# Side-chain chemistry of a minibinder against a cytochrome P460 domain protein

A site built from loops and short strands poses a mixed chemical problem: a binder must cover exposed hydrophobic side chains while accommodating the backbone groups and charges beside them. The target here, a bacterial cytochrome P460 domain-containing protein, presents such a surface, with a phenylalanine and leucines lying among glycines, an asparagine, an aspartate and arginines.

Target sequence: MIGALHRCSWSLTAALGVALLSACPADDTQDDGAEPDFPADYESSYVEVRNCRGSGDHDLNNIRILASPSALAPYQERVEPFPVDAVVLKEEYDFGDLTCSGPIKQWTVMRRLPDESAPETLDWAWQRVDLDRRVLDEDAPRCIGCHTGCGVGPDGYEWTCAVP

Starting minibinder, 90 residues: GLQKFIAEVRSLIEKIQKRLKAAGAGGRLRIIEKLAAKFEEIKDSGLSPEEKMAELRAIVVYMRQLLEEVLANLPDDEEFKELLAEVKNQ

Predicted complex (target, then binder):
Amino acid sequence: MIGALHRCSWSLTAALGVALLSACPADDTQDDGAEPDFPADYESSYVEVRNCRGSGDHDLNNIRILASPSALAPYQERVEPFPVDAVVLKEEYDFGDLTCSGPIKQWTVMRRLPDESAPETLDWAWQRVDLDRRVLDEDAPRCIGCHTGCGVGPDGYEWTCAVP
Amino acid sequence: GLQKFIAEVRSLIEKIQKRLKAAGAGGRLRIIEKLAAKFEEIKDSGLSPEEKMAELRAIVVYMRQLLEEVLANLPDDEEFKELLAEVKNQ
Repeated sequence: MIGALHRCSWSLTAALGVALLSACPADDTQDDGAEPDFPADYESSYVEVRNCRGSGDHDLNNIRILASPSALAPYQERVEPFPVDAVVLKEEYDFGDLTCSGPIKQWTVMRRLPDESAPETLDWAWQRVDLDRRVLDEDAPRCIGCHTGCGVGPDGYEWTCAVP
Repeated sequence: GLQKFIAEVRSLIEKIQKRLKAAGAGGRLRIIEKLAAKFEEIKDSGLSPEEKMAELRAIVVYMRQLLEEVLANLPDDEEFKELLAEVKNQ
């Protein structure tokens, strides 16, 4: 597992670590744009939790919503909280793409943060990601402002505005 | 044809706006106002008549979805049921 090859190799946190640099790759990324909070091959493990249909608050785009494995039961059952790093991923499609079968226009992403760690972003990290997987913005006030209206209770469930 | 469908879609948007306003459904009212703006953009666009018909059908799909969501919360409201039936006939 040279894997360690580490993407880590130069990781920062491993005490035993490697890190040719203390300042492994993490240092090299400190001034770059953020990485997407979902893997490029997410379709192999994420599950659709909301079928394709329109969303007025997402510029009338047609939206599918997928949940990462740890987000699935919280999203569907609305009883247990989302664990840290659970992801709720929206695929956004053009207004006329009524079946979500054409090209994805962008992704909008929520990743769960620890409780009370970032109340100003509702304890979620928010991204908008383009088709080239470039993060276009993070924690945009528009995302947070709209989702503040969903509340924490079962109807909007922990700010996700979850509707099956 | 296209001009008749434009008139029918406009009429549905106006009826839905009026009913949502009367019902105090401000969040849904914002959505129908976005659809009204999209409708005007489609109507005034340089799209071919066939392309305009397809885009207007997408508006009808959005109106249906909006009304179904409203009725999930107000299942006995007869006016929204009638509007949904009108939208489904388009």

All structures and effects on binding described here come from computational prediction, not from experiment.

Helix 2 of the binder faces target G56, D57 and L60, and helix 3 faces target R53, G54 and L98; both reach target F95. Each design is made from the baseline, the best design up to that point, and compared with it. Mutations always refer to the binder, and target residues are labelled as such.

## K38A and Y62G

Combining K38A in helix 2 with Y62G in helix 3 is predicted to be very harmful. In the baseline, both residues rest against target L60 and F95, and Y62 also covers target G54 and hydrogen-bonds to the backbone of target L60 and N61. The mutant cannot be placed reliably. Lost hydrophobic cover is a likely cause, and glycine may also weaken the helix.

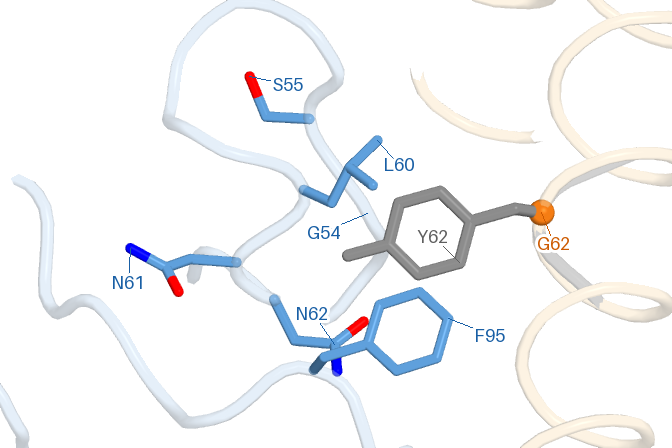
Y62G, laid onto the earlier pose, with the old side chain gray, the new residue orange and target residues, including G54, L60 and F95, blue. Only one of the repeated predictions is pictured each time, with dashes for its possible hydrogen bonds; some don't hold up in repeat predictions, and the text doesn't count them.

## Y62L and Q65H

The design carrying Y62L and Q65H, both in helix 3, underperforms in silico. Baseline Q65 lies against target R53 and hydrogen-bonds to the backbone of target G54. Histidine may not reproduce that geometry, and leucine lacks the tyrosine hydroxyl, but without a dependable model of the complex neither explanation can be checked.

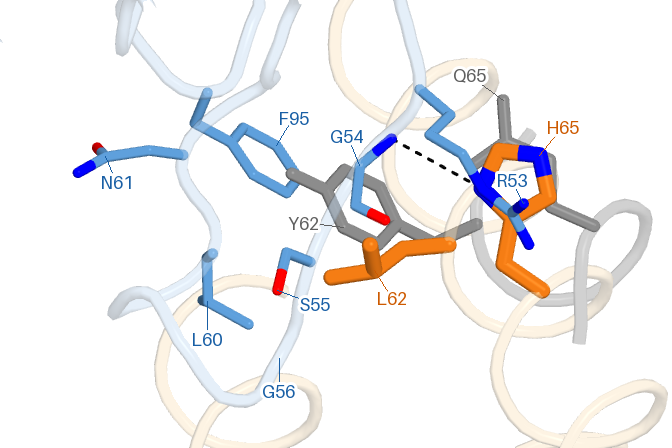
Y62L and Q65H beside target R53, G54, L60 and F95.

## A58W and Y62L

Pairing A58W with Y62L underperforms severely in silico. The small A58 of helix 3 sits against target F95 and L98, where tryptophan may not fit. No trustworthy pose emerges, and any crowding cannot be separated from the loss of the tyrosine.

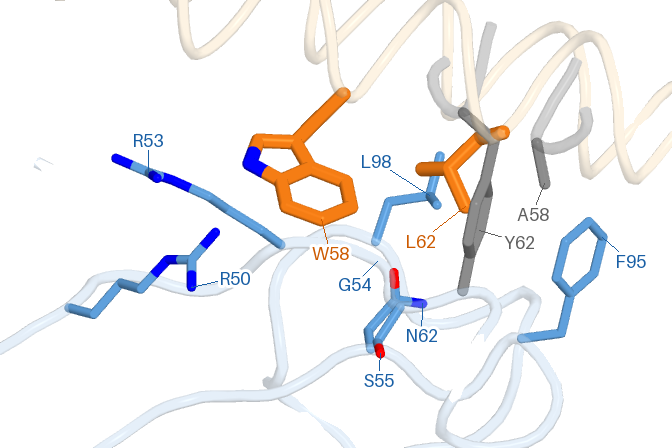
A58W and Y62L with target G54, F95 and L98.

## K34Y and A58W

Together, K34Y and A58W are predicted to be strongly harmful. K34, in helix 2, hydrogen-bonds to the backbone of target G56 and leans on target L60, although it lies near the like charge of target R142. Tyrosine removes that repulsion along with the ammonium donor, while tryptophan again adds bulk. The binding mode is uncertain, so either mutation could be responsible.

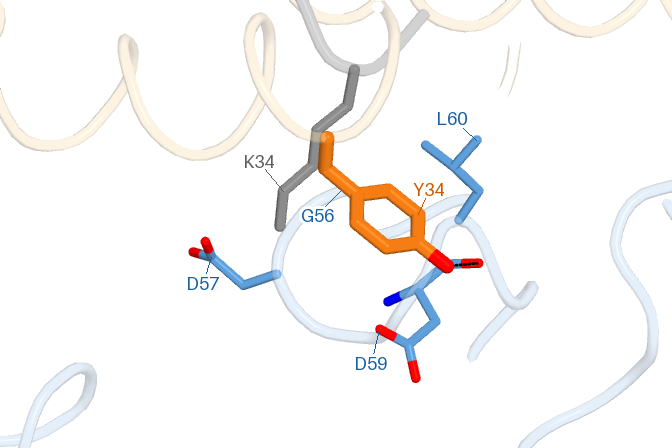
K34Y near target G56, D57 and L60.

## E55L and R57H

With E55L and R57H in helix 3, the design outperforms the baseline in silico, and both mutations are carried forward. Position 55 only grazes target F95 and G96, before and after. R57 has no persistent partner, whereas H57 brushes target L98, and binder Q65 gains packing against target G54. These marginal contacts explain little, though removing charges beside a hydrophobic patch may ease its burial.

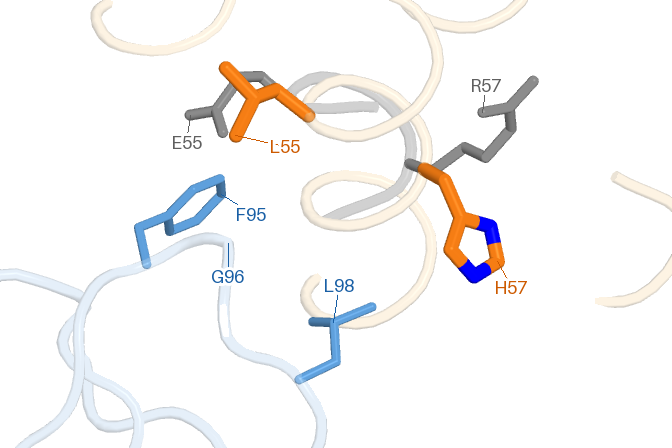
E55L and R57H beside target F95, G96 and L98.

## K34R and V61L

The combination of K34R and V61L is predicted to be harmful. Arginine keeps the lysine's contacts with target G56 and L60 and adds a salt bridge to target D57. In helix 3, leucine meets target L98 as valine does, and binder Y62 gains contact with target G56. The contacts do not account for the decline, a reminder that added interactions need not improve a design.

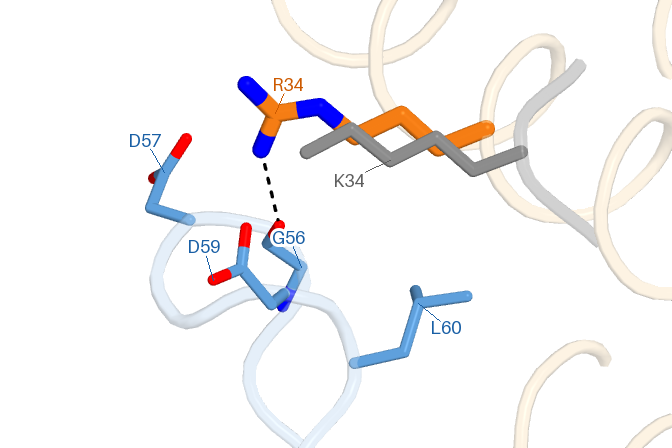
K34R with target G56, D57 and L60.

## Y62H

On its own, Y62H is predicted to be helpful, and it joins the baseline. Just before the change, the tyrosine covers target G54, L60 and F95 and bonds to the backbone of target S55. Histidine stays against target F95 and hydrogen-bonds to that residue's backbone and to target N62, while binder Q65 loses its packing on target G54. The smaller ring, with its polar nitrogens, appears to trade broad coverage for better-matched hydrogen bonds.

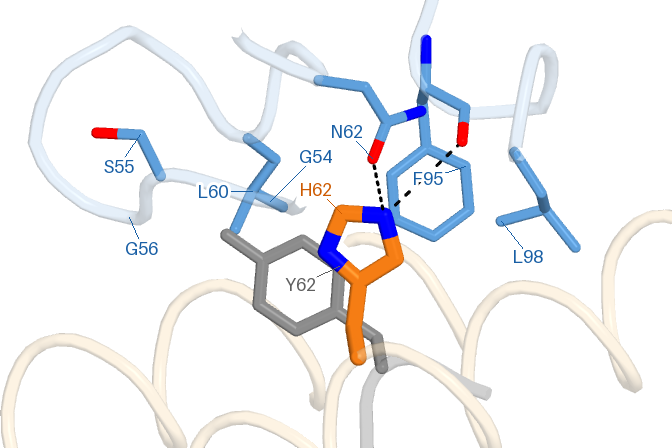
Y62H among target G54, S55, L60, N62 and F95.

## Q65R

The Q65R design underperforms by a wide margin in silico. Glutamine's packing on target R53 and bond to the target G54 backbone give way to hydrogen bonds with target N62 and the backbone of target L98. The longer, cationic side chain plausibly turns away from target R53, and its new partners seem not to compensate.

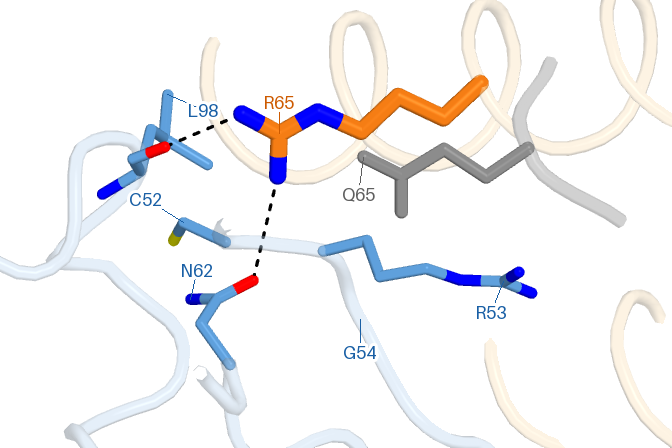
Q65R with target R53, G54, N62 and L98.

## K38I

K38I is predicted to be very harmful. Lysine spans target L60 and F95, whereas isoleucine reaches only the phenylalanine. The lysine's long methylene chain probably serves as a flexible hydrophobic surface, which a shorter, branched residue cannot replace despite being less polar.

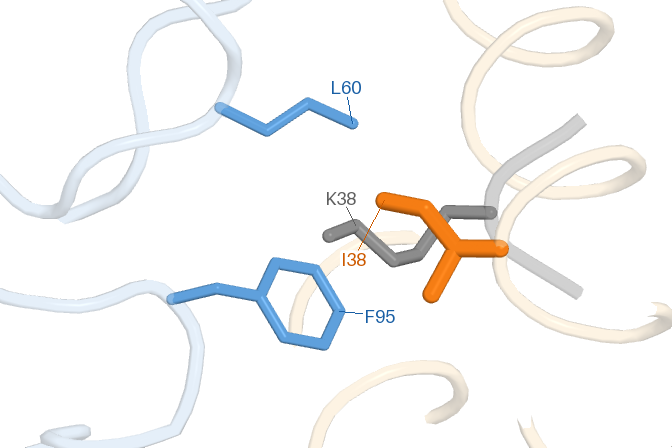
K38I beside target L60 and F95.

## Q65E

The mutation Q65E is predicted to be harmless but brings no clear gain, so glutamine stays. Glutamate preserves both the packing against target R53 and a hydrogen bond to the target G54 backbone. Set beside the arginine result, this suggests that glutamine's size and shape suit the position and that a negative charge adds little.

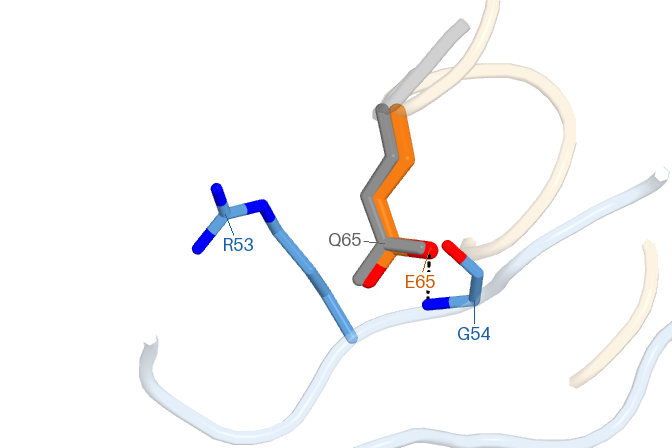
Q65E next to target R53 and G54.

## R30Y

In helix 2, R30Y performs about level with the baseline in silico and is not retained. The salt bridge to target D57 becomes a hydrogen bond and packing with the same aspartate. A neutral donor can apparently stand in for the charge here.

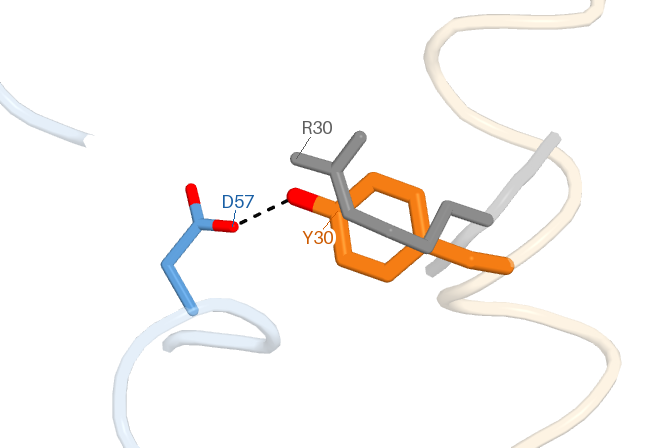
R30Y and target D57.

## L35Y and H62Q

Introducing L35Y with H62Q is predicted to be harmful. Baseline L35, in helix 2, touches target L60 and F95, but tyrosine keeps only the former. Glutamine still bonds to target N62 and rests on target F95, and it adds contact with target G54, yet its backbone partner shifts from target F95 to L60. Both mutations thus loosen the hold on the phenylalanine, a possible shared cause.

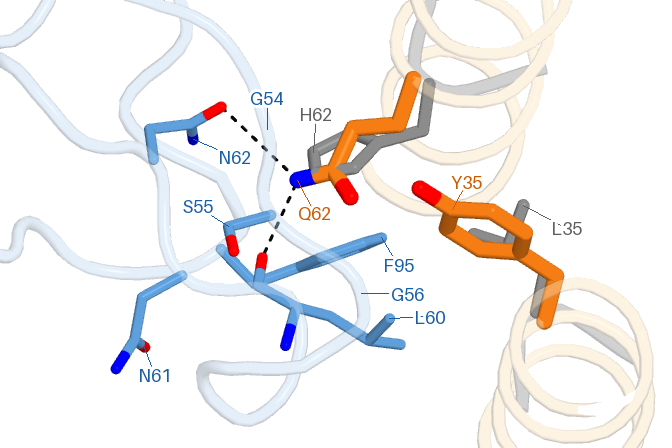
L35Y and H62Q with target G54, L60, N62 and F95.

## K34Y and K38F

The double mutant K34Y and K38F underperforms heavily in silico. Y34 lies against target G56 and L60 without the lysine's backbone hydrogen bond, and F38 retains target F95 but loses target L60. The latter loss echoes K38I, suggesting that a rigid ring also fails to span the patch.

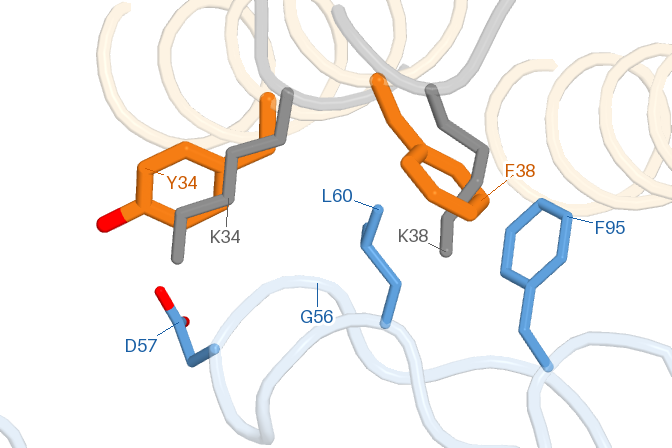
K34Y and K38F near target G56, L60 and F95.

## K34Y

Taken alone, K34Y is predicted to be harmful. Packing against target L60 survives, but the hydrogen bond to the target G56 backbone disappears, which probably costs the binder an anchor on that loop. The decline is milder than in the preceding design, implying that K38F adds damage of its own there.

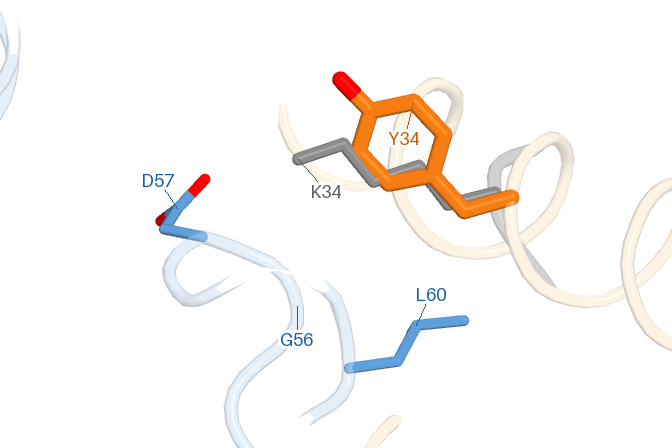
K34Y beside target G56, D57 and L60.

## R28S and I31T

A design with R28S and I31T, both in helix 2, outperforms the baseline in silico and replaces it. Position 28 has no lasting target contact in either form, and threonine sits on target G56 just as isoleucine does. The contacts leave the gain unexplained. A smaller, polar residue may suit the exposed loop backbone, but neither mutation is tested separately.

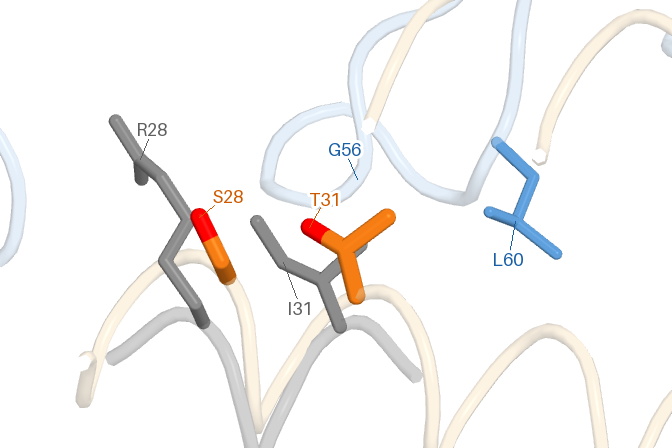
R28S and I31T with target G56 and L60.

## L35A and A58L

L35A together with A58L is predicted to be severely harmful. In the baseline, L35 covers target L60 and F95 while A58 fits against target F95 and L98; the mutant has no reliable placement. Alanine may leave a gap at position 35, and leucine may crowd position 58, as suspected for tryptophan.

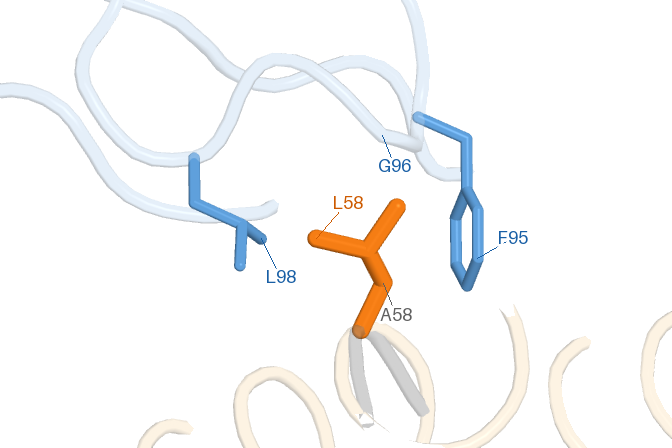
A58L, laid onto the earlier pose, with target F95, G96 and L98.

## R19K and H62F

With R19K and H62F, the design underperforms in silico. Position 19, in helix 1, makes no sustained target contact either way. Phenylalanine spreads over target G54, S55, L60 and F95 but cannot form histidine's hydrogen bonds. Their loss is the likelier cause, although R19K is not excluded.

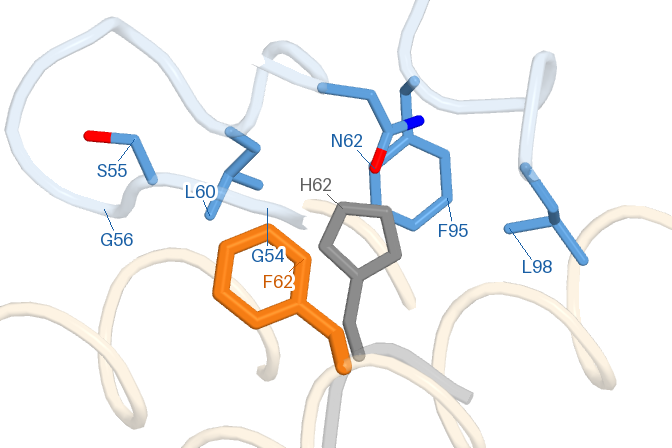
H62F among target G54, S55, L60, N62 and F95.

## The resulting design and the preferences of the site

The best design overall carries R28S, I31T, E55L, R57H and Y62H, and it far outperforms the starting minibinder in silico.

Final sequence: GLQKFIAEVRSLIEKIQKRLKAAGAGGSLRTIEKLAAKFEEIKDSGLSPEEKMALLHAIVVHMRQLLEEVLANLPDDEEFKELLAEVKNQ

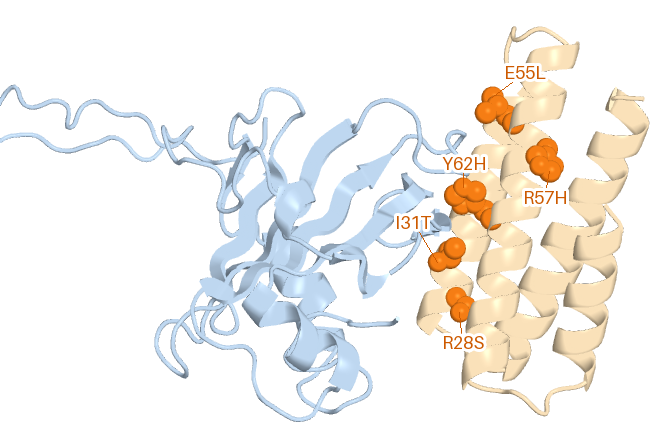
The final complex, with the target pale blue, the binder pale orange and the side chains that differ from the start as orange spheres.

The predictions favor close cover of target L60, F95 and L98. Binder L35 and the long chain of K38 span target L60 and F95, while a small A58, with aliphatic I59 and V61, completes the surface. Branched or aromatic replacements at position 38 fare poorly, as does every design that enlarges position 58, though always alongside another mutation.

Around this patch, the predictions favor well-placed hydrogen bonds: histidine at binder position 62 for target N62 and the F95 backbone, lysine rather than tyrosine at 34 for the target G56 backbone, and glutamine or glutamate, but not arginine, at 65 for target G54. Either arginine or tyrosine at 30 serves target D57. At the rim, the binder pairs S28 with T31 and L55 with H57 are favored for less certain reasons. Overall, the models argue against adding bulk or hydrophobicity at the cost of reach or polar pairing.